Side-chain changes in a nanobody modelled against a bacterial toxin 28 domain-containing protein

Target, a toxin 28 domain-containing protein from the Terrabacteria group: MKNQQLVATKAVDKVDDVTNVNDPYNIAKQGGKHSGFYNEYAKKPDSQIRKGIESINKQISEHQKKIEAPQKFIPDFDNLDPRQQKALPDKWQSGINRQSEQKTISSSAKLIS

Starting nanobody: QVQLVESGGGLVQAGGSLRLSCAASGRTSSIDVMGWFRQAPGKERDIVAAINTLANVTYYADSVKGRFTISRDNAKNTVYLQMNSLKPEDTAVYYCNALATDPVTFKVYDSWGQGTQVTVSS

A model of the two together, with the target as the first chain:
Amino acid sequence: MKNQQLVATKAVDKVDDVTNVNDPYNIAKQGGKHSGFYNEYAKKPDSQIRKGIESINKQISEHQKKIEAPQKFIPDFDNLDPRQQKALPDKWQSGINRQSEQKTISSSAKLIS
Amino acid sequence: QVQLVESGGGLVQAGGSLRLSCAASGRTSSIDVMGWFRQAPGKERDIVAAINTLANVTYYADSVKGRFTISRDNAKNTVYLQMNSLKPEDTAVYYCNALATDPVTFKVYDSWGQGTQVTVSS
């Protein structure tokens, strides 16, 4: 948990130790995070990879809309417990983050294929 | 629609360096990933390097690792290929590619540049 957050947030533009830390494609290809997605999905024919990217983009867009205007999707949002008002957008953002990594994997696989 | 224009190719002696540029215009916010490809005469077009919208490198061909560096200037929508320690085997037409997504239909599409010639003499 702590190490993964440090890798995601601290493996940045500082010239110390920045390498390919945020490289979802190669991490998945080598058996790391998202390796199941890579093996099952990113090796498919070109047309199927394209359709997968299209689906991922649609889902990301849907989550972004919920974050931008939660009241449109949860009519009583303003009356929720303040902890829920924070937790729901955080959950949607977590989904976007996961799907953005899968999109990078699929897009790279499409280019490489 | 995304338009790509490569520049920076030319003739260079073995061991030399060149920097290629790929300027993207049009619907650049739709770009998902960009890459450099090359095609030598009589050969298929092969991928050289790829970089995502977070400026993280996602691919280098084994033949160029340690010699070539792909980078991205997000403010200029421009991707670069720094080519060092060039070899005659690097002689090819270099093409920029972008994979993009239509924000309305979510259809994925490719855009290609016209290519820039790199010739490495021994």
């Amino acid at each position: 948990m702590k190490n993964q957050q440090l890798v995601a947030t601290k493996a940045v533009d500082k010239v110390d130790d920045v390498t390919n830390v945020n490289d979802p494609y190669n991490i998945a290809k080598q058996g790391g995070k998202h390796s199941g997605f890579y093996n099952e999905y990113a090796k498919k024919p070109d047309s199927q990879i394209r359709k997968g990217i299209e689906s991922i983009n649609k889902q990301i867009s849907e989550h972004q809309k919920k974050i931008e205007a939660p009241q449109k999707f949860i009519p009583d949002f303003d009356n929720l417990d303040p902890r829920q008002q924070k937790a729901l957008p955080d959950k949607w953002q977590s989904g976007i983050n996961r799907q953005s990594e899968q999109k990078t994997i699929s897009s790279s696989a499409k280019l490489i294929s | 629609q995304v338009q790509l224009v490569e520049s920076g190719g030319g003739l260079v002696q073995a061991g030399g360096s060149l920097r290629l540029s790929c300027a993207a215009s049009g619907r650049t916010s739709s770009i998902d990933v960009m890459g450099w490809f090359r095609q030598a005469p009589g050969k298929e077009r092969d991928i050289v390097a790829a970089i995502n919208t977070l400026a993280n490198v996602t691919y280098y061909a084994d033949s160029v690792k340690g010699r070539f560096t792909i980078s991205r200037d997000n403010a200029k929508n421009t991707v670069y290929l720094q080519m060092n320690s060039l070899k005659p085997e690097d002689t090819a037409v270099y093409y920029c590619n972008a994979l993009a997504t239509d924000p309305v239909t979510f259809k994925v599409y490719d855009s290609w540049g016209q290519g820039t010639q790199v010739t490495v003499s021994s």

The site is mostly helical, with a loop around target Asn20 and Asp23 alongside. Residues are numbered sequentially along each chain. Binder Val33, Phe37 and Ile47 gather around target Leu111, and CDR2 touches target Tyr25, Thr104, Ser108 and Ile112. CDR3 runs along the target helix from Arg50 to Ser61. Binder Asp32 forms a salt bridge with target Lys103, and binder Asp110 does so with target Arg50 and Lys110.

All structures and binding outcomes here are computed by a model that assesses predicted interfaces, and none is measured. Each candidate is built on and compared with the baseline, the best design up to that point.

Candidate 1. Changing leucine 54 to phenylalanine and valine 57 to threonine, both in CDR2, reduces predicted binding. In the baseline, Leu54 only grazes target Asn22, and Val57 grazes target Asn20 and Asp23. The candidate cannot be placed reliably, so neither the added ring nor the added hydroxyl can be singled out.

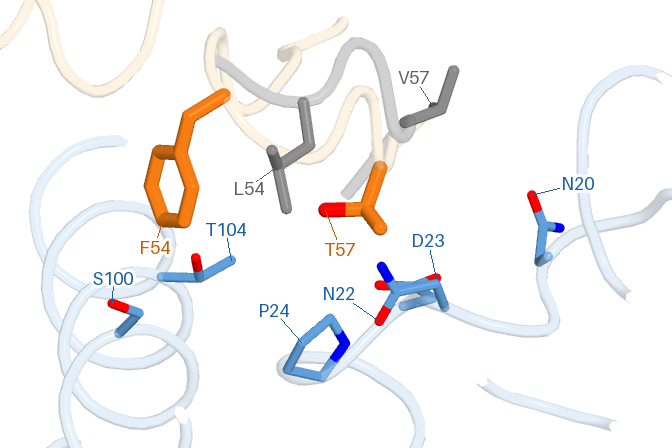
Leucine 54 to phenylalanine and valine 57 to threonine, overlaid on the baseline pose near target Asn20, Asn22 and Asp23, with old side chains gray, new ones orange and target residues blue. Dashes in these pictures mark polar contacts in a single prediction; the text counts only contacts that most of the models share.

Candidate 2. With aspartate 32 to tyrosine in CDR1 and leucine 54 to methionine, the modelled interface deteriorates. Asp32 rests against target Lys103 and pairs with its charge, which neutral tyrosine cannot do. That loss may matter more than the marginal contact of Leu54, but the changes come together and the new pose is uncertain.

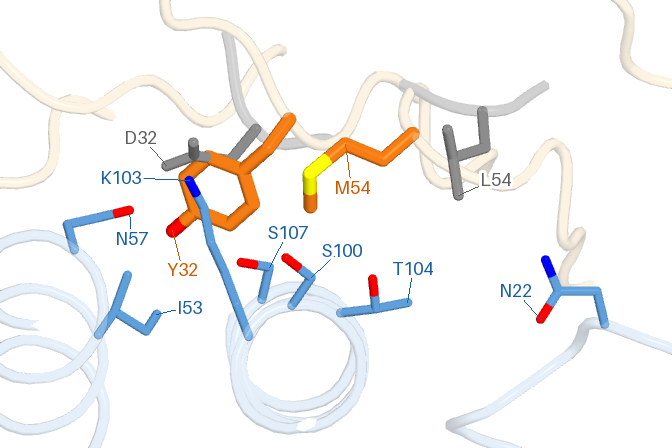
Aspartate 32 to tyrosine and leucine 54 to methionine, overlaid on the baseline pose near target Asn22 and Lys103.

Candidate 3. The predicted effect of asparagine 52 to glutamate in CDR2, with valine 108 to arginine in CDR3, is negative. Asn52 lies against target Thr104. Val108 touches target Ile53 while its backbone hydrogen-bonds to target Arg50 and Glu54. No dependable pose emerges, and either long, charged replacement could be a poor fit.

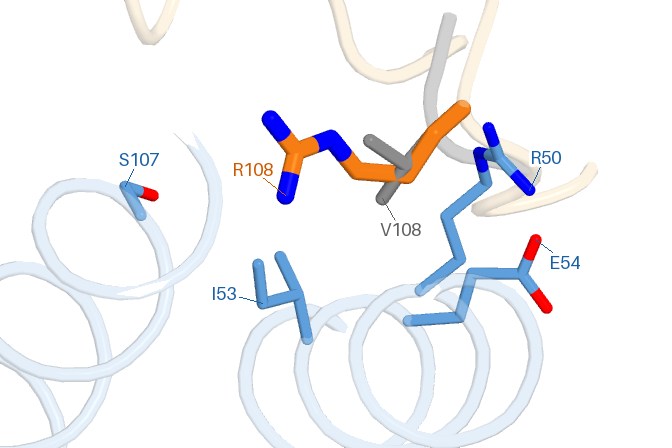
Valine 108 to arginine, with target Arg50, Ile53 and Glu54.

Candidate 4. Changing valine 57 to lysine alone makes the modelled interaction weaker. Valine sits at the fringe of target Asn20 and Asp23, where a positive charge could in principle find a partner. The model settles on no clear arrangement, and the sparse original contacts do not explain the loss.

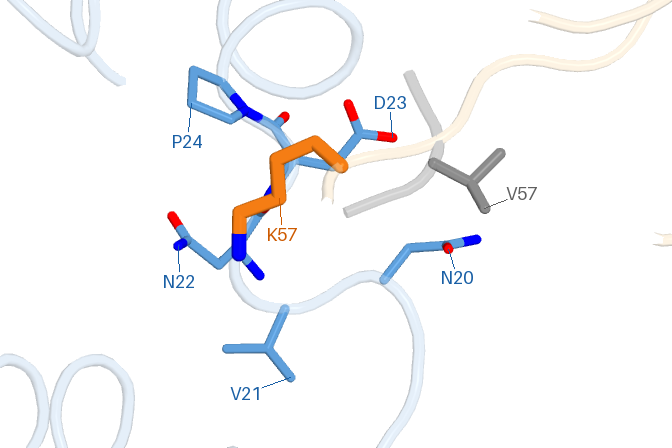
Valine 57 to lysine, overlaid on the baseline pose beside target Asn20 to Pro24.

Candidate 5. A nanobody carrying valine 108 to histidine is predicted to bind more weakly. Its placement is unresolved, but a polar ring may be a poor substitute for the compact hydrocarbon against target Ile53. It could also disturb the backbone hydrogen bonds to target Arg50 and Glu54.

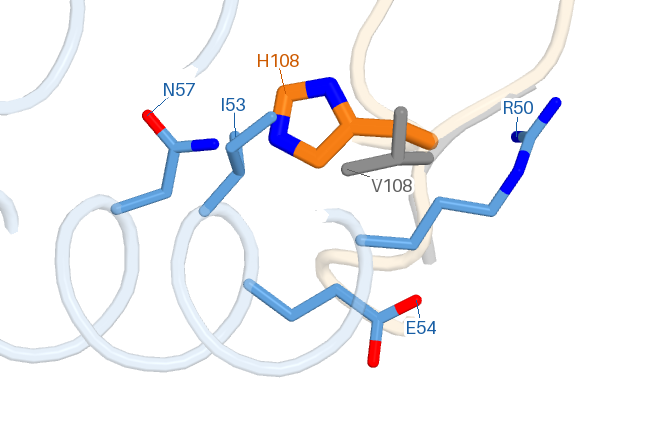
Valine 108 to histidine, overlaid on the baseline pose near target Arg50, Ile53 and Glu54.

Candidate 6. For valine 108 to glutamine, predicted binding is reduced, again without a trustworthy pose. Glutamine is neutral and flexible, so charge or ring shape alone is unlikely to explain the results here. Valine's branching favors an extended backbone, which may help present the main chain to the target helix.

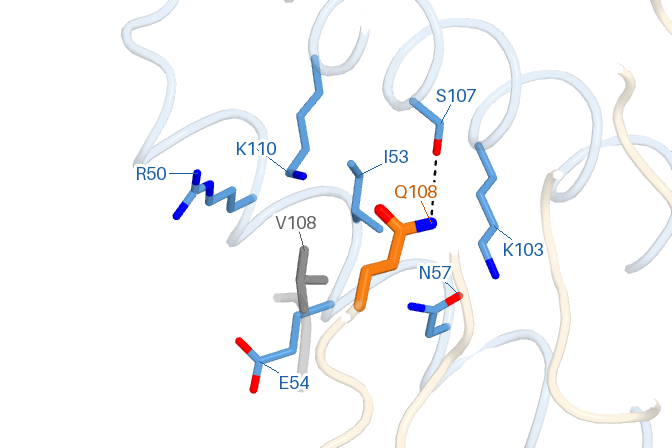
Valine 108 to glutamine, with target Arg50, Ile53, Glu54 and Asn57.

Candidate 7. When glycine 35 to threonine in CDR1 accompanies tyrosine 109 to methionine in CDR3, the modelled interface deteriorates. Gly35 has only a faint contact with target Leu111, as does Tyr109 with target Arg50. Threonine might crowd the leucine, but the pose is doubtful and the cause remains open. The starting design is still the baseline.

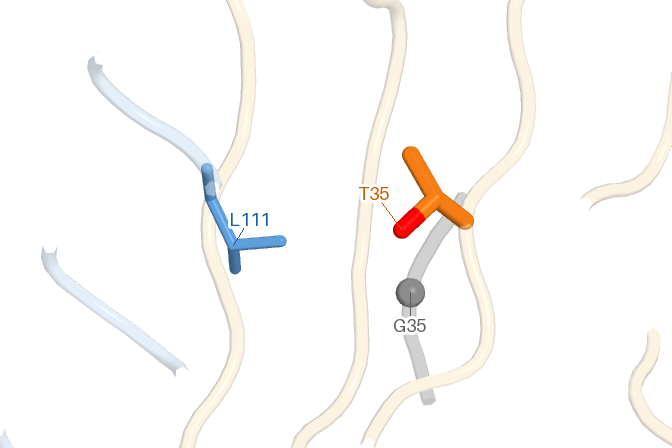
Glycine 35 to threonine, with target Leu111.

Candidate 8. Changing leucine 99 to phenylalanine in CDR3 improves predicted binding. Leucine lies against target Ser107 and Lys110, and the ring keeps these contacts while also reaching target Ile53, plausibly filling the space between the helices better. Binder Thr101 gains a hydrogen bond to target Lys103, and the backbone of binder Phe106 gains one to target Asn57. Binder Asp32 loses its packing on Lys103, and binder Val108 its backbone bond to target Arg50. This candidate becomes the baseline.

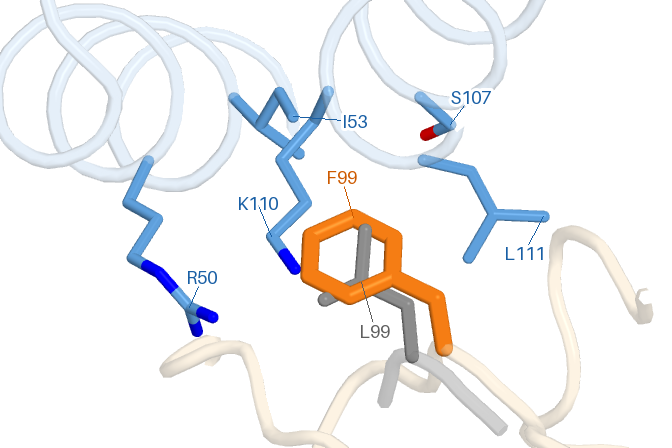
Leucine 99 to phenylalanine, with target Ile53, Ser107, Lys110 and Leu111.

Candidate 9. The predicted effect of asparagine 52 to aspartate is strongly negative. Asn52 now only brushes target Asp23 and Thr104, and the candidate has no reliable pose. Aspartate keeps the shape but gives up the amide's hydrogen-bond donor and brings a negative charge near Asp23, either of which could account for the loss.

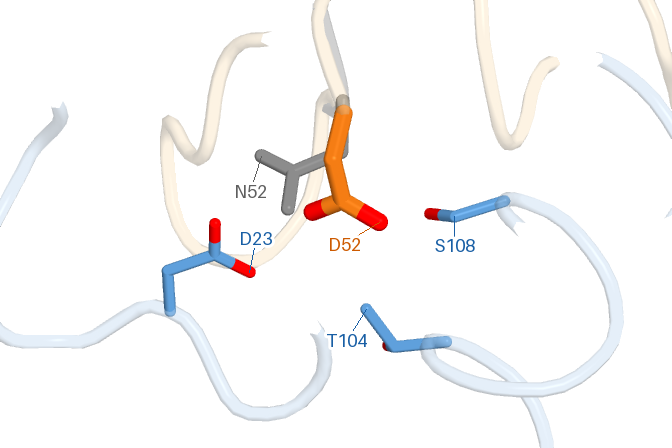
Asparagine 52 to aspartate, overlaid on the baseline pose near target Asp23, Thr104 and Ser108.

Candidate 10. With phenylalanine 99 to asparagine, the modelled interaction gets much weaker. The ring spans target Ile53, Ser107 and Lys110, a surface that a short polar amide probably cannot cover. The model cannot position this candidate with confidence, so that reading rests on the old contacts.

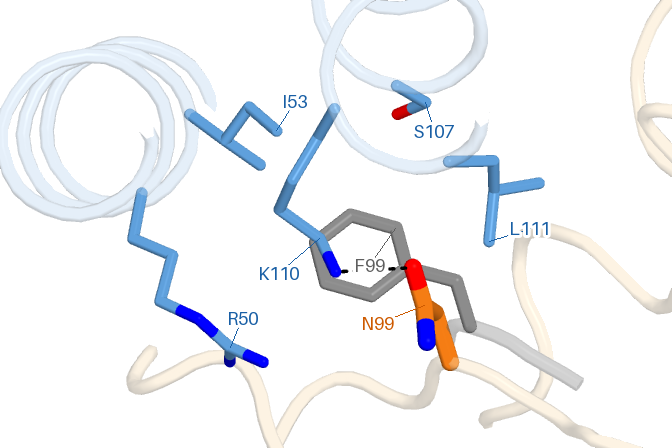
Phenylalanine 99 to asparagine, with target Ile53, Ser107 and Lys110.

Candidate 11. Combining tyrosine 59 to valine in CDR2 with phenylalanine 106 to glycine in CDR3 greatly improves the modelled interface. Val59 keeps the tyrosine's contact with target Ile112 and adds target Tyr25. Gly106 gives up the ring's packing on target Asn57, Lys58 and Ser61 but retains the backbone bond to Asn57. The pose shifts, and binder Asn52 now hydrogen-bonds to target Ser107, Ser108 and the Thr104 backbone. Binder Val33 leaves Ser107, binder Ile47 leaves Ile112, and binder Asn56 loses a hydrogen bond to target Asn20. Shedding bulk may let the nanobody seat better, although neither change can be credited alone. Both enter the baseline.

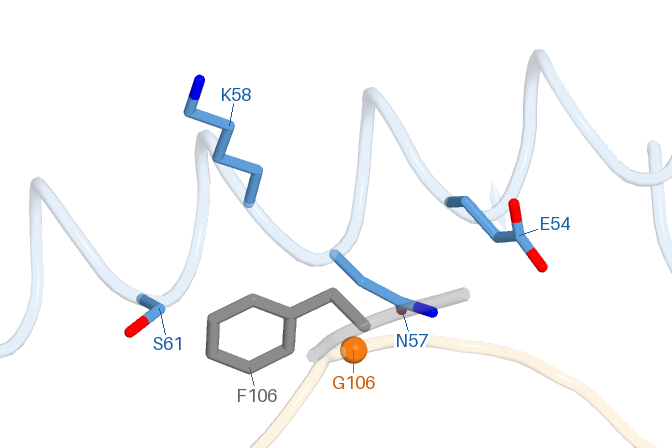
Phenylalanine 106 to glycine, with target Asn57, Lys58 and Ser61.

Candidate 12. Changing valine 57 to asparagine sharply reduces predicted binding. In the shifted pose, valine packs against target Asp23, Tyr25 and Thr104. Asparagine keeps only Asp23 and adds a hydrogen bond to target Ser108, while binder Asn52 loses its bond to target Ser107. Binder Val33 and Val108 regain contact with target Ser107 and Ile53, respectively, without making up the difference. Together with the lysine and threonine candidates, this suggests a preference for a nonpolar side chain.

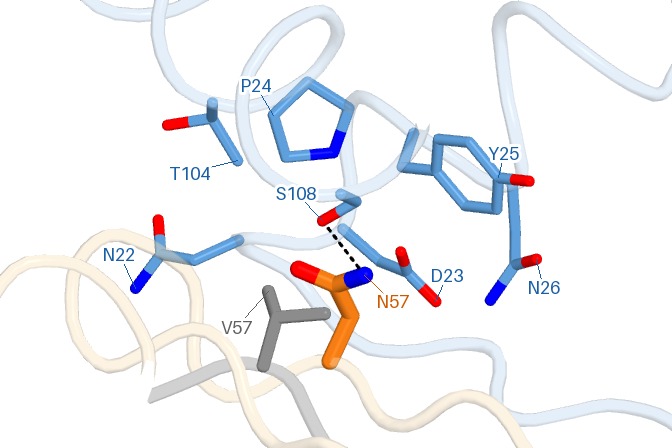
Valine 57 to asparagine, with target Asp23, Tyr25, Thr104 and Ser108.

Candidate 13. With threonine 58 to phenylalanine in CDR2, the nanobody is predicted to bind more tightly. Threonine has no persistent target contact in the baseline, whereas the ring reaches target Thr19 in the loop. This added surface apparently outweighs the packing lost between binder Val59 and target Tyr25, and between binder Thr101 and target Asn57. The change is carried into the baseline.

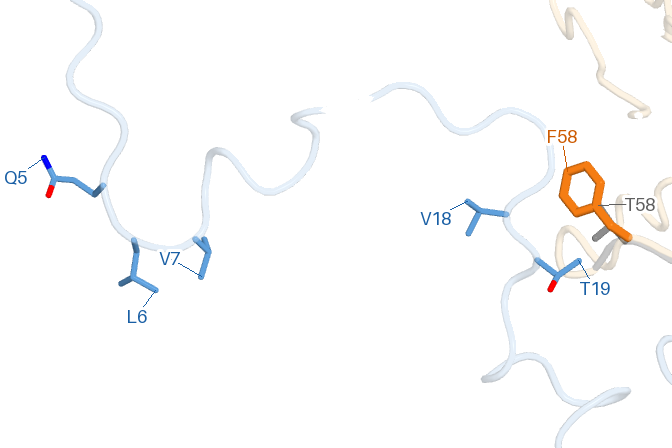
Threonine 58 to phenylalanine, with target Val18 and Thr19.

Candidate 14. Changing alanine 50 to threonine in CDR2 has a strongly negative predicted effect. Both side chains touch target Leu111, but with threonine, binder Val59 loses that leucine and binder Leu54 loses target Thr104, although binder Val33 gains target Ser107. The larger, more polar residue probably disturbs the hydrophobic cluster around Leu111.

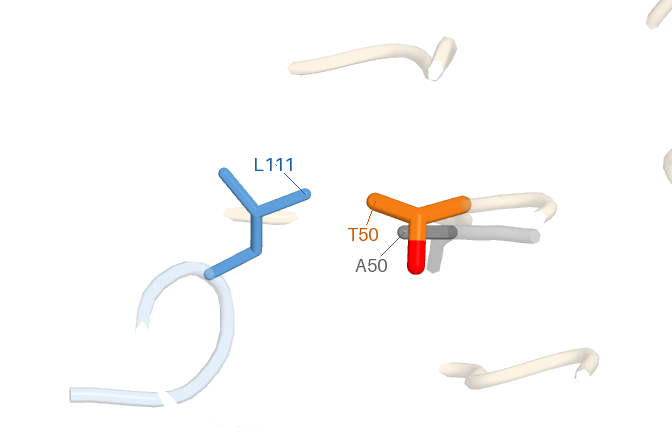
Alanine 50 to threonine, with target Leu111.

Candidate 15. The modelled interface deteriorates markedly with asparagine 56 to arginine in CDR2 and phenylalanine 99 to valine. Asn56 hardly reaches target Asn20, whereas arginine lies on target Asp23 and hydrogen-bonds to the target Asn22 backbone. Val99 touches target Leu111 in place of Ile53, Ser107 and Lys110. As the pose moves, binder Phe58 gains target Tyr25 and Asn26, and binder Val33 gains Ser107. However, binder Ile47 and Ala50 leave Leu111, and binder Asn52 loses its bond to the target Thr104 backbone. Removing the ring is a plausible cause given candidate 10, but arginine may contribute.

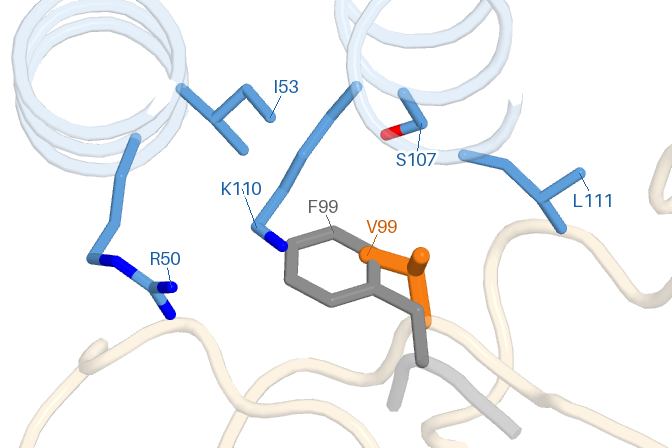
Phenylalanine 99 to valine, with target Ile53, Ser107, Lys110 and Leu111.

Candidate 16. With asparagine 52 to lysine and aspartate 110 to glutamine in CDR3, the nanobody is predicted to bind far more weakly. Lysine is unlikely to reproduce the short amide's hydrogen bonds to target Thr104, Ser107 and Ser108, and glutamine cannot form the salt bridge with target Arg50. The pose is indeterminate, and the two effects cannot be separated.

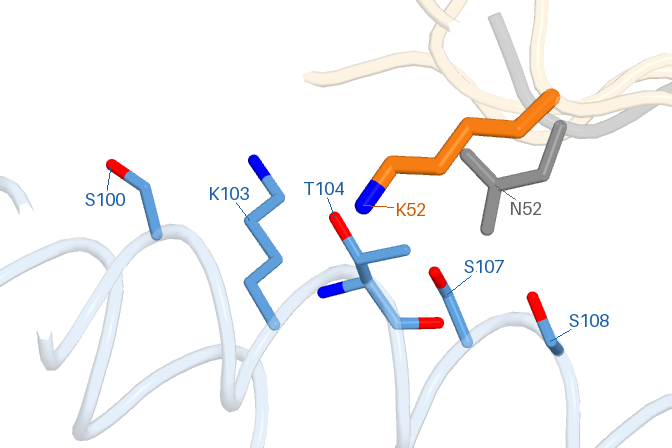
Asparagine 52 to lysine, overlaid on the baseline pose near target Thr104, Ser107 and Ser108.

Candidate 17. Pairing alanine 55 to histidine in CDR2 with aspartate 110 to tyrosine makes the modelled interaction weaker. Alanine merely skirts the target, while histidine packs against target Pro24, Ser100, Glu101 and Thr104 and hydrogen-bonds to Thr104, which binder Asn52 now also packs against. Tyr110 contacts target Arg50 and Lys110 and hydrogen-bonds to the latter, but the salt bridge is gone. The charge pair may be worth more than the added contacts, though neither change is tested alone.

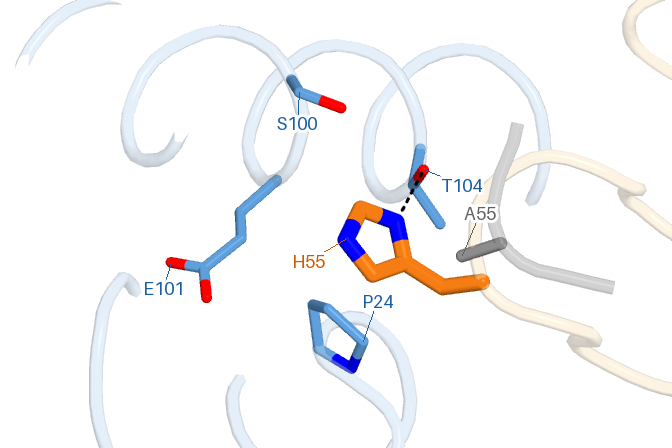
Alanine 55 to histidine, with target Pro24, Ser100, Glu101 and Thr104.

Candidate 18. For asparagine 52 to threonine with valine 108 to asparagine, predicted binding is greatly reduced. Threonine is shorter than the amide that bonds to target Thr104, Ser107 and Ser108. Asparagine puts a polar group where valine rests on target Arg50 and Glu54. No convincing pose is found, and earlier results make either change a possible cause.

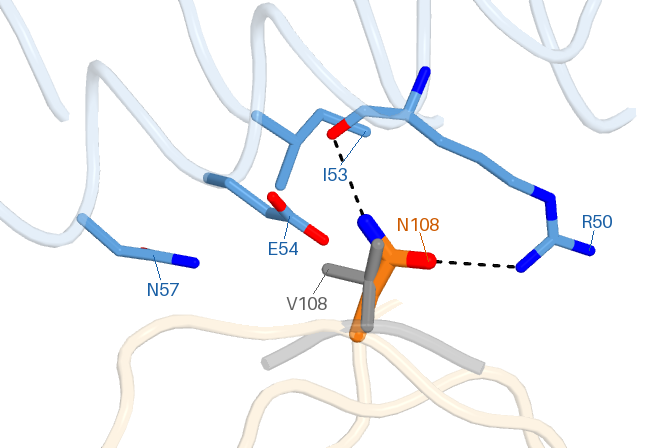
Valine 108 to asparagine, with target Arg50, Ile53, Glu54 and Asn57.

The best design overall is candidate 13, which carries threonine 58 to phenylalanine, tyrosine 59 to valine, leucine 99 to phenylalanine and phenylalanine 106 to glycine. Its interface is modelled with confidence, and its predicted binding is far better than that of the starting nanobody.

Final nanobody: QVQLVESGGGLVQAGGSLRLSCAASGRTSSIDVMGWFRQAPGKERDIVAAINTLANVFVYADSVKGRFTISRDNAKNTVYLQMNSLKPEDTAVYYCNAFATDPVTGKVYDSWGQGTQVTVSS

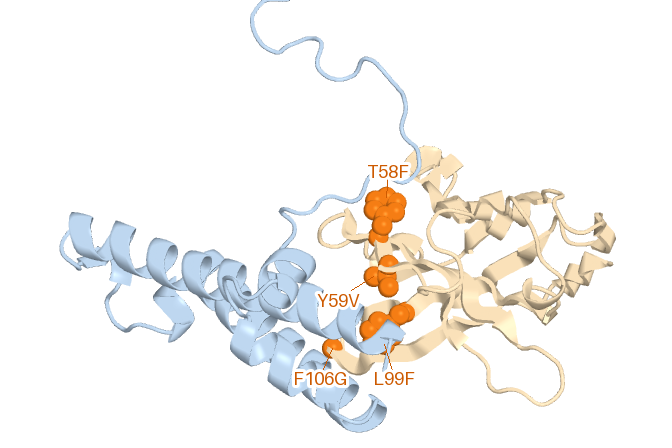
The whole final complex, with the target pale blue, the binder pale orange and the side chains that differ from the start as orange spheres.

Against this target, the predictions favor a hydrophobic cluster around target Leu111, supplied by binder Val33, Phe37, Ile47, Val59 and a small Ala50. They favor an aromatic ring at binder 99, between target Ile53, Ser107 and Lys110, and another at binder 58, against target Thr19. Compact nonpolar valines suit binder 57, beside target Asp23 and Tyr25, and binder 108, beside target Arg50 and Glu54. Small residues at binder 59 and 106 are favored as a pair.

The preferred polar contacts center on a neutral asparagine at binder 52, facing target Thr104, Ser107 and Ser108. The best model also has hydrogen bonds from binder Thr101 to target Asn57 and Lys103, and from the CDR3 backbone to target Glu54 and Asn57. Binder Asp32, Lys107 and Asp110 pair with target Lys103, Glu54 and Arg50, respectively, although their separate contributions are untested. The predictions argue against replacing binder Asn52, shrinking binder 99, enlarging binder 50, placing polar side chains at binder 57 or 108, and, more tentatively, trading a salt bridge for extra packing.